# An antibody Fv interface with a Paenibacillus phage portal protein

The surface that the binder covers on this Paenibacillus phage portal protein centres on a highly charged helix, flanked by loops bearing aromatic and acidic side chains and by a neighbouring strand. All structures and binding effects described here are computed predictions, not experimental observations.

Target sequence: MATTDDGRPKKTATYAEYLVQTALKILNTERFQYVVYDADIGVERSEWANWEDVEIKRDIEEALTAHAEISQAEVLSMERDGQNMYLKIKLTGLAGEAELKEAIEL

Starting Fv: VH: QVQLQESGPGLVKPSQTLSLTCSFSGFSLSNSRDGVGWIRQPSGKGLEWLAHISSGRPDRYNPSLKSRLTISKDTSKNQVSLKITSVTAADTAVYFCAHSYSVAPWFAYWGQGTLVTVSS VL: DIQMTQSTSSLSASVGDRVTITCRASQSISGYLNWYQQKPGKAVKLLIYYANKLQSGVPSRFSGSGSGTDYTLTISSLQQEDFATYFCQQDYGNSATFGQGTKLEIK

In silico complex, binder last:
């Protein structure tokens, strides 16, 4: 991670880490856990084993862009290997971009 | 075995509210991934999406018509309703309801459509 | 608001021809593009979803391609029953928008 001469993290490098951590938190949140709340938060990860890849891609992209800081999210690849699915996601935030790689057990 | 059928008034006077009902079978709008969309087609013209409702995702509306549209559901009756306020002759069309998934809104199964005419 | 343009409103072809129908989005829609067939007196039929996935029960002579803003529907060998109007539709973001339609007529 690059830093300025005064030791502060560069905005872009720190911002990219923030986007990735924010996205991971969203991806680890099960949607519809509490029926009385707004259903905009999280993903339906418990259902993904029964869904087509395009449906999972859409769930991820909608959940990520529901966060005010993420203006665009695109699942670039979804590769299944046994019980795991490997995701590569491009994140576009208000102040920069990041790429997320995550392995998910289905 | 997904089936949808539209019902409507047939004839509506200008400035009134048009109410449409979609009755469906073969899926549920309760704790499911399914949704229902409304699409209309004026005679000899193209398809125009109006609104979408699902089990748990936010309702969606065509932004050019949003101020006049209300979509709602009755999950116990397997029905979806659409209301269009302040109708004019431009609202004369065949109205379709169609099944889609809440996360992937391609419209796989359509009703046969119901004609609504706005006339004085 | 994403606008969908089918620049050809009417297309004439003969049975056996290869036919290509085009659709352009006003912005990138990341493959979230569907194709529909409409015939008089029949229910509208989904042909292709997510740009290139064939809906169950649709003949393999239909195929879809494209990315970003430019998408195509191809009928590899036109049959008598394929004379119809074809619509593209985007389902990117919070709205859905149809193209104006392309009517495929007998030459």
């Amino acid at each position: 991670m690059a830093t300025t001469d005064d030791g502060r993290p560069k905005k872009t490098a720190t911002y990219a880490e923030y986007l990735v951590q924010t996205a991971l938190k969203i991806l680890n949140t099960e949607r519809f856990q509490y029926v009385v709340y707004d259903a905009d938060i999280g993903v339906e990860r418990s259902e993904w084993a029964n869904w087509e890849d395009v449906e999972i891609k859409r769930d991820i992209e909608e959940a990520l862009t529901a966060h005010a800081e993420i203006s665009q999210a695109e699942v670039l690849s979804m590769e299944r290997d046994g019980q795991n699915m490997y995701l590569k996601i491009k994140l576009t935030g208000l102040a920069g971009e990041a790429e997320l790689k995550e392995a998910i057990e289905l | 075995q997904v089936q949808l059928q539209e019902s409507g008034p047939g004839l509506v006077k200008p400035s009134q509210t048009l109410s449409l009902t979609c009755s469906f079978s073969g899926f549920s709008l309760s704790n499911s991934r399914d949704g229902v969309g409304w699409i209309r087609q004026p005679s000899g013209k193209g398809l125009e999406w109006l609104a979408h409702i699902s089990s748990g995702r936010p309702d969606r509306y065509n932004p050019s018509l949003k101020s006049r549209l209300t979509i709602s559901k009755d999950t116990s009756k397997n029905q979806v309703s659409l209301k269009i306020t302040s109708v004019t002759a431009a609202d004369t069309a065949v109205y379709f309801c169609a099944h889609s998934y809440s996360v992937a809104p391609w419209f796989a199964y359509w009703g046969q459509g119901t004609l609504v005419t706005v006339s004085s | 608001d994403i606008q969908m343009t089918q620049s050809t409103s009417s297309l004439s072809a003969s049975v056996g021809d290869r036919v290509t129908i085009t659709c352009r989005a006003s912005q990138s829609i990341s493959g979230y593009l569907n194709w529909y067939q409409q015939k008089p007196g029949k229910a509208v039929k989904l042909l292709i979803y997510y740009a290139n996935k064939l809906q169950s029960g649709v003949p393999s002579r239909f195929s879809g391609s494209g990315s970003g803003t430019d998408y195509t529907l191809t009928i590899s060998s036109l049959q008598q029953e394929d004379f119809a109007t074809y619509f593209c539709q985007q389902d990117y973001g919070n709205s859905a928008t149809f193209g104006q339609g392309t009517k495929l007529e007998i030459k």

Numbering is sequential along each chain. Binder residues are marked VH or VL, and unmarked residues belong to the target. Each variant is built from and compared with the parent, the best design so far.

## The VH CDR2 loop

The first variant changes VH glycine 56 to arginine and VH arginine 60 to asparagine. The glycine only grazes target Phe32 and Ala39, while the original arginine forms a salt bridge with Glu62. In the model, this variant seems to bind far more strongly than the starting design, and it becomes the parent. VH Arg56 rests against Phe32 and pairs with Glu44 and Glu47, VH Asn60 makes no stable contact, and VH Val103 gains a backbone hydrogen bond with Arg58. The new contacts may outweigh the lost bridge, although the two substitutions are not separated here.

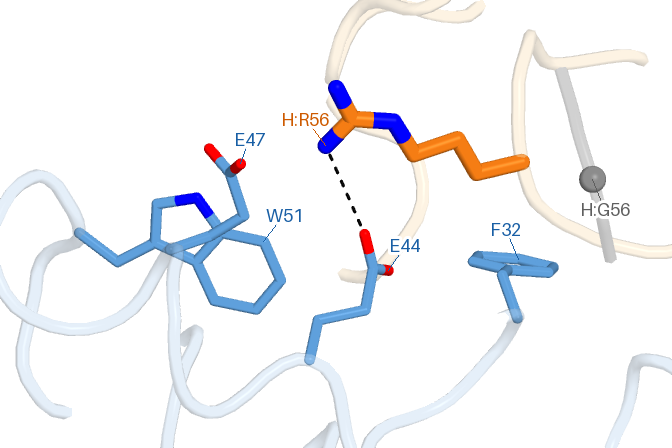
VH glycine 56 to arginine, with the old residue in gray, the new in orange, and target Phe32, Glu44, Glu47 and Trp51 in blue. In every panel, a dashed line is a polar contact in that particular model; a bond that most other predictions lack is treated as absent in the text.

VH Arg57 forms salt bridges with Glu44, Asp59 and Glu62 while lying against the like-charged Arg31. Changing this arginine 57 to glutamine greatly decreases predicted affinity. The glutamine merely brushes Arg31 and Glu44, and VL Tyr92 loses its hydrogen bond to Gln72. The acidic cluster apparently rewards a positive charge despite the nearby target arginine.

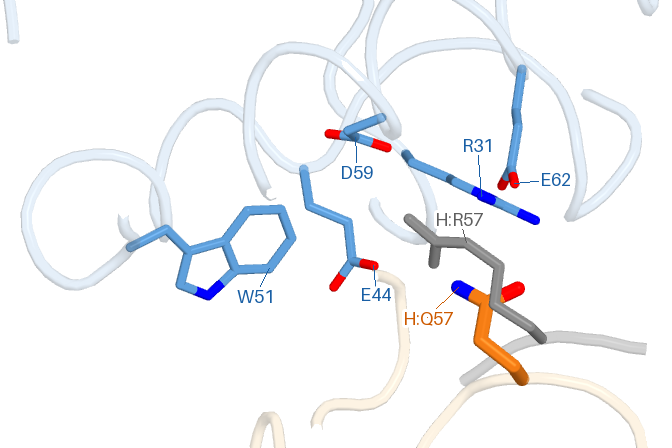
VH arginine 57 to glutamine, with target Arg31, Glu44, Asp59 and Glu62.

VH Ser54 has no persistent contact with the target. With a substitution of this serine 54 to tyrosine, affinity is expected to increase, and the variant becomes the parent. The tyrosine makes no persistent contact either. Elsewhere, VH Val103 gains packing with Asp59 and VH Ala104 with Glu55, while the hydrogen bonds from VH Arg33 to the Asn50 backbone and from VH Val103 to Arg58 disappear. Direct contacts do not explain the gain.

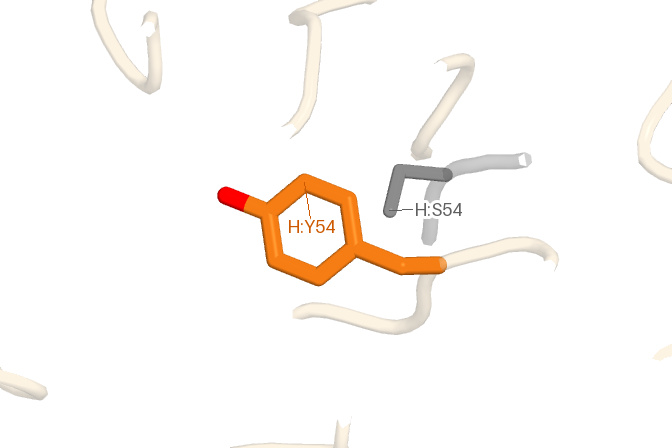
VH serine 54 to tyrosine, with no target residue near enough to be drawn.

## VL contacts along the target helix

The next substitution, VL tyrosine 49 to leucine, replaces a framework residue that packs against Glu52 and hydrogen-bonds to it. The predicted outcome for binding is a steep decline. The complex cannot be modelled reliably, so the new contacts are unknown, but leucine lacks the ring and hydroxyl that plausibly hold the glutamate.

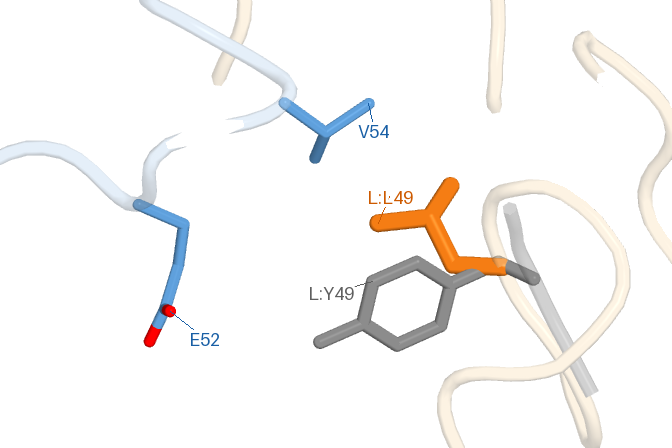
VL tyrosine 49 to leucine, with target Glu52 and Val54.

VL aspartate 91 to serine alters a residue that engages Arg58 through a salt bridge and a backbone hydrogen bond. As modelled, the variant appears to bind much less strongly than the parent. Serine keeps the backbone bond and VL Tyr92 adds another, but Arg58 loses both the salt bridge and its packing with VH Pro105. Neutral hydrogen bonds seem a poor replacement for the charge pair.

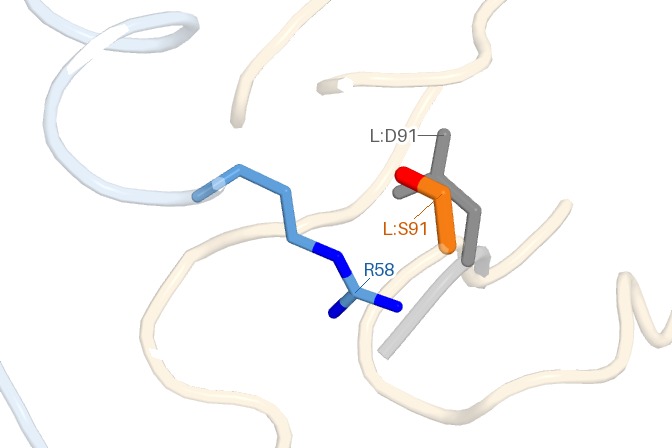
VL aspartate 91 to serine, with target Arg58.

VL Tyr32 lies against Lys57 and Arg58 and hydrogen-bonds to Glu61, while VL Tyr50 covers Val54 and Lys57. Changing VL tyrosine 32 to phenylalanine together with VL tyrosine 50 to asparagine sharply lowers predicted affinity. No dependable binding geometry emerges. The missing hydroxyl at the first site, the missing ring at the second, or both could be responsible.

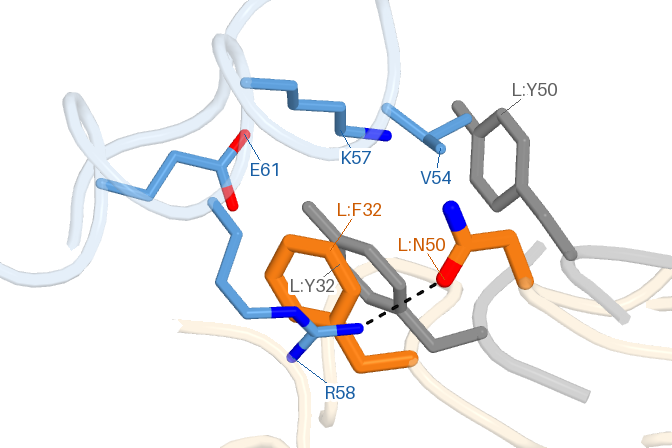
VL tyrosine 32 to phenylalanine and VL tyrosine 50 to asparagine, with target Val54, Lys57, Arg58 and Glu61.

## The combined VH and VL surface

VH proline 105 to glutamate is paired with VL tyrosine 49 to arginine, replacing residues that contact Arg58 and Glu52, respectively. With these substitutions, affinity is expected to fall greatly. The model cannot place the Fv with confidence. Although each new charge is opposite to that of its target neighbour, this may not compensate for a change in shape.

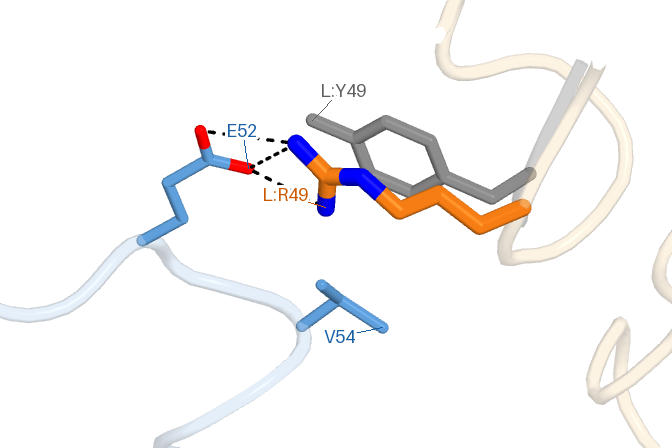
VL tyrosine 49 to arginine, with target Glu52 and Val54.

Another variant combines VH arginine 56 to tyrosine with VL tyrosine 32 to histidine. In the current parent, the arginine's only steady contact is with Phe32, while the tyrosine spans Lys57, Arg58 and Glu61. The computed outcome is a large decline in binding. The bound arrangement is uncertain, and the loss cannot be assigned to either substitution.

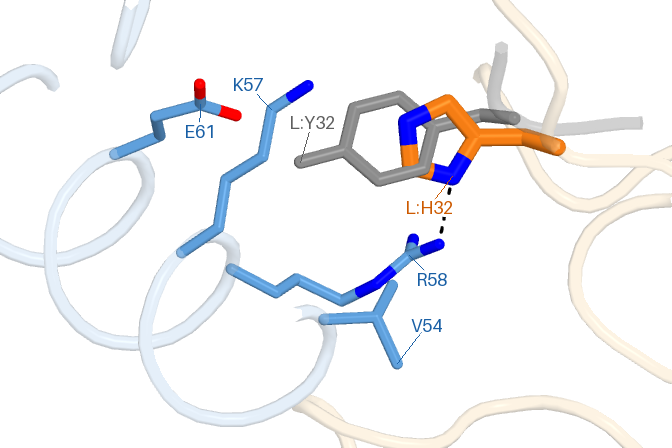
VL tyrosine 32 to histidine, with target Val54, Lys57, Arg58 and Glu61.

VH arginine 56 to threonine and VL tyrosine 50 to threonine replace one side chain lying on Phe32 and another on Val54 and Lys57. The prediction suggests far weaker binding than in the parent. No reliable pose is found; the shorter side chains may leave gaps at either site.

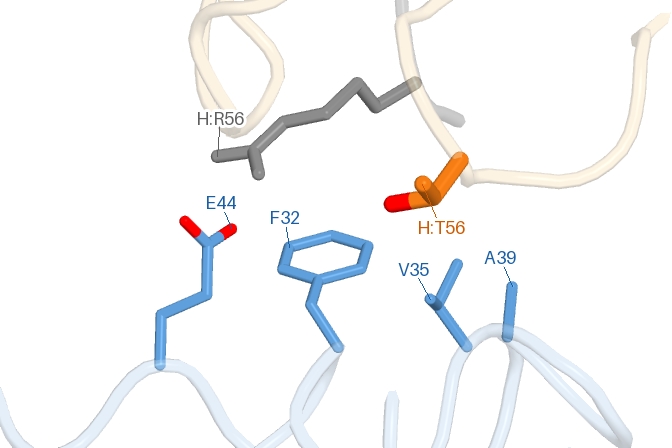
VH arginine 56 to threonine, with target Phe32, Val35, Ala39 and Glu44.

VH Arg33 rests on Trp51 and forms a salt bridge with Glu55, whereas VL Ser30 scarcely reaches Lys57 and Glu74. Changing VH arginine 33 to asparagine and VL serine 30 to alanine greatly reduces computed affinity. The asparagine only skims Glu44 and Trp51, and the alanine remains peripheral. VL Tyr50 trades its packing against Lys57 for a hydrogen bond. Loss of the arginine's contacts is the likelier cause, although this variant does not isolate it.

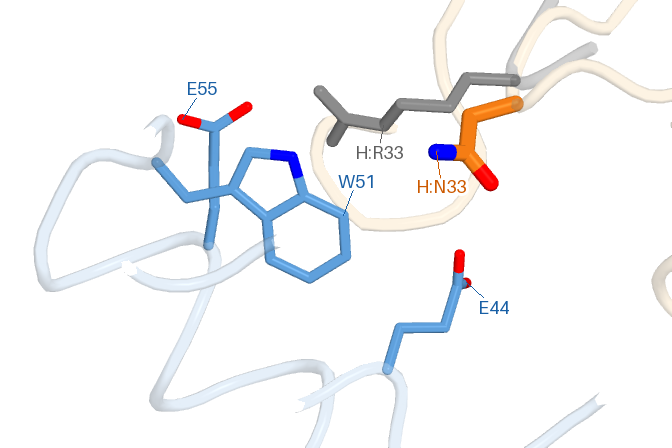
VH arginine 33 to asparagine, with target Glu44, Trp51 and Glu55.

## The target helix and its flanks

VH arginine 56 to threonine is now made alone, at the contact with Phe32. In this case, affinity is predicted to drop steeply. Threonine still meets Phe32, and VH Ser32 gains a hydrogen bond to Glu44, but VH Pro105 releases Arg58 and VL Tyr92 releases Gln72. Arginine's length or its charge near an acidic patch may therefore matter beyond simple contact with the ring.

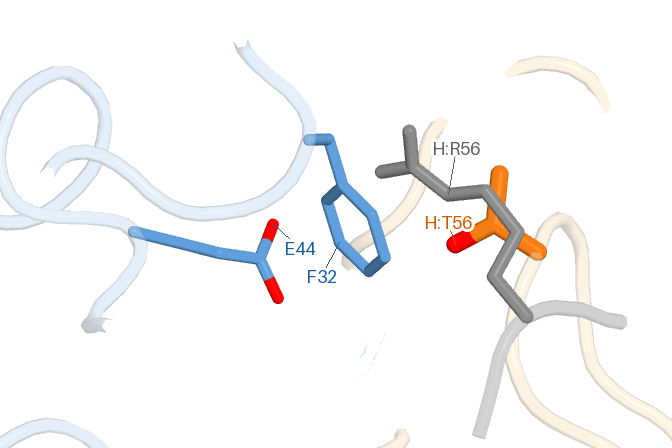
VH arginine 56 to threonine, with target Phe32 and Glu44.

The following substitution, VH proline 105 to serine, removes a ring that sits against Arg58. The modelled result is a large decline in binding. Serine hardly reaches Arg58, which gains a backbone hydrogen bond with VL Gly93 but loses its salt bridge with VL Asp91. VH Ala104 also leaves Glu55. Proline's rigidity probably helps to position both the loop and the target arginine.

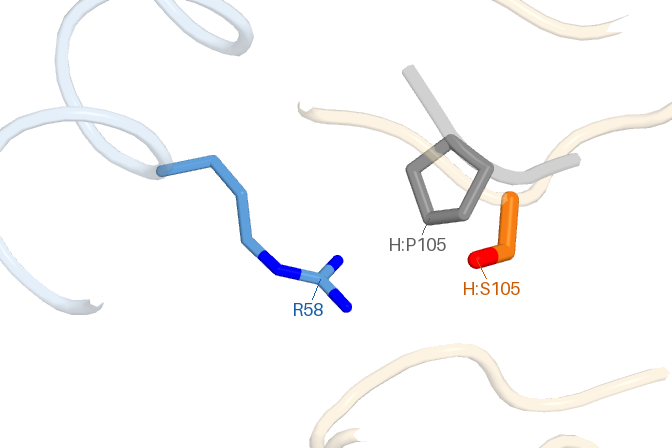
VH proline 105 to serine, with target Arg58.

VL tyrosine 32 to glutamate replaces the side chain contacting Lys57, Arg58 and Glu61. This variant seems, by prediction, to bind far more weakly than the parent. The glutamate packs against Val54 and forms salt bridges with both basic residues, but it lies near the like-charged Glu61, and VH Pro105 loses its packing with Arg58. Repulsion and lost aromatic packing plausibly outweigh the new bridges.

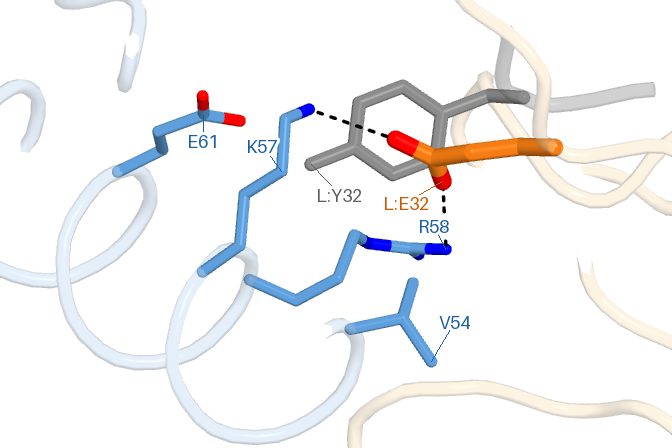
VL tyrosine 32 to glutamate, with target Val54, Lys57, Arg58 and Glu61.

VL Ser30 makes only glancing contact with Lys57 and Glu74. Changing this serine 30 to threonine leaves predicted affinity about the same, and the parent is retained. Threonine packs against Glu74 and VH Val103 regains its backbone hydrogen bond with Arg58, apparently to little net effect.

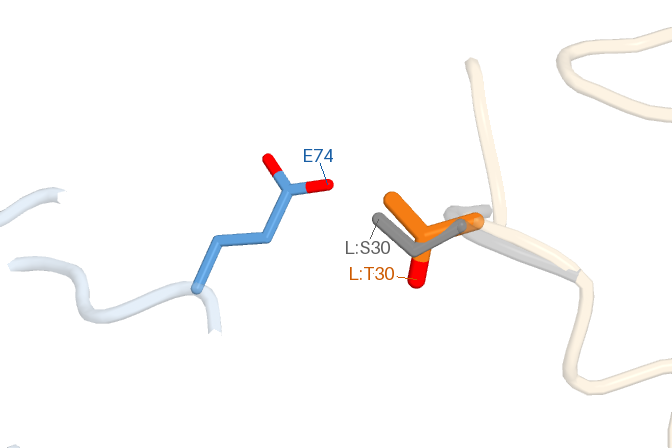
VL serine 30 to threonine, with target Glu74.

VH proline 58 to leucine accompanies VL tyrosine 49 to phenylalanine. The proline grazes Asp40, and the tyrosine holds Glu52. With both replaced, affinity is expected to decrease sharply. Leucine settles against Asp40, but phenylalanine has no stable contact, and VL Tyr50 loses its packing with Lys57. A need for the tyrosine hydroxyl would fit every substitution tried at VL position 49, although the VH change may also contribute.

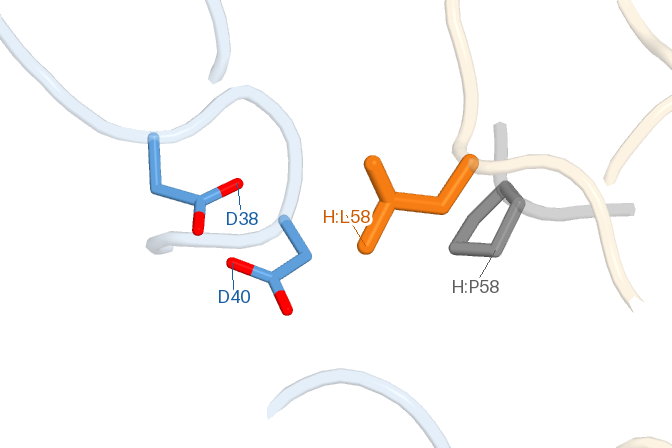
VH proline 58 to leucine, with target Asp38 and Asp40.

VH arginine 33 to histidine changes the partner of Trp51 and Glu55. The predicted outcome is a large loss of binding. Histidine packs against Trp51 and Glu47 and hydrogen-bonds to Glu44, while VH Val103 exchanges its packing with Arg58 for a backbone hydrogen bond. Like asparagine, histidine forms no salt bridge with Glu55, which suggests that this pairing matters.

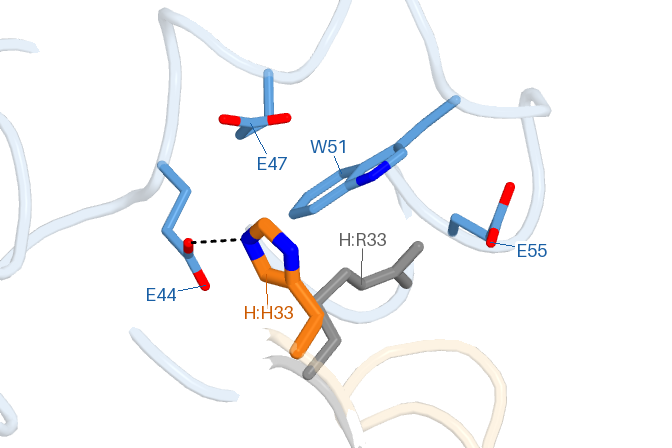
VH arginine 33 to histidine, with target Glu44, Glu47, Trp51 and Glu55.

## The whole interface

The best design carries three VH substitutions: glycine 56 to arginine, arginine 60 to asparagine and serine 54 to tyrosine. It is predicted to bind far more strongly than the starting Fv, and its interface is modelled with confidence.

Final Fv: VH: QVQLQESGPGLVKPSQTLSLTCSFSGFSLSNSRDGVGWIRQPSGKGLEWLAHIYSRRPDNYNPSLKSRLTISKDTSKNQVSLKITSVTAADTAVYFCAHSYSVAPWFAYWGQGTLVTVSS VL: DIQMTQSTSSLSASVGDRVTITCRASQSISGYLNWYQQKPGKAVKLLIYYANKLQSGVPSRFSGSGSGTDYTLTISSLQQEDFATYFCQQDYGNSATFGQGTKLEIK

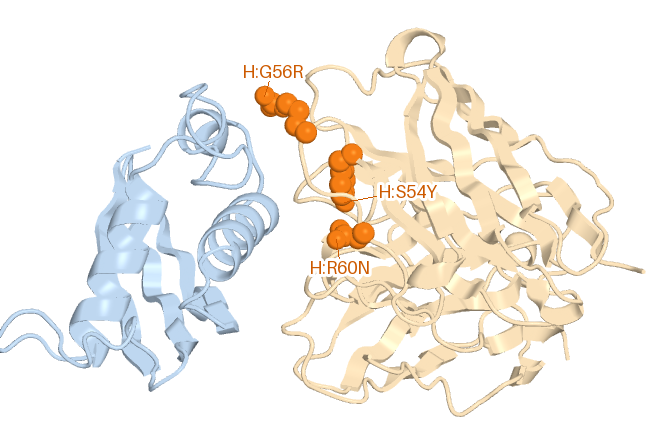
The final complex, with the target in pale blue, the binder in pale orange and the side chains that differ from the start as orange spheres.

In VH, the predictions favor arginines at position 33 for Trp51 and Glu55, at 56 beside Phe32, and at 57 for Glu44, Asp59 and Glu62. They also favor VH Tyr54, although it makes no steady target contact. Target Arg58 is best served by the compact ring of VH Pro105 and the negative charge of VL Asp91. Along the helix and its adjoining loop, the predictions favor tyrosines at VL positions 32 and 49, and probably at 50, which is only varied in combination. VL position 30 accepts either serine or threonine.

The changes to avoid are those that neutralize the charge pairs at VH positions 33 and 57 or VL position 91, shorten VH Arg56, or exchange a well-fitted ring for a smaller or charged side chain, even where the new charge appears to complement the target.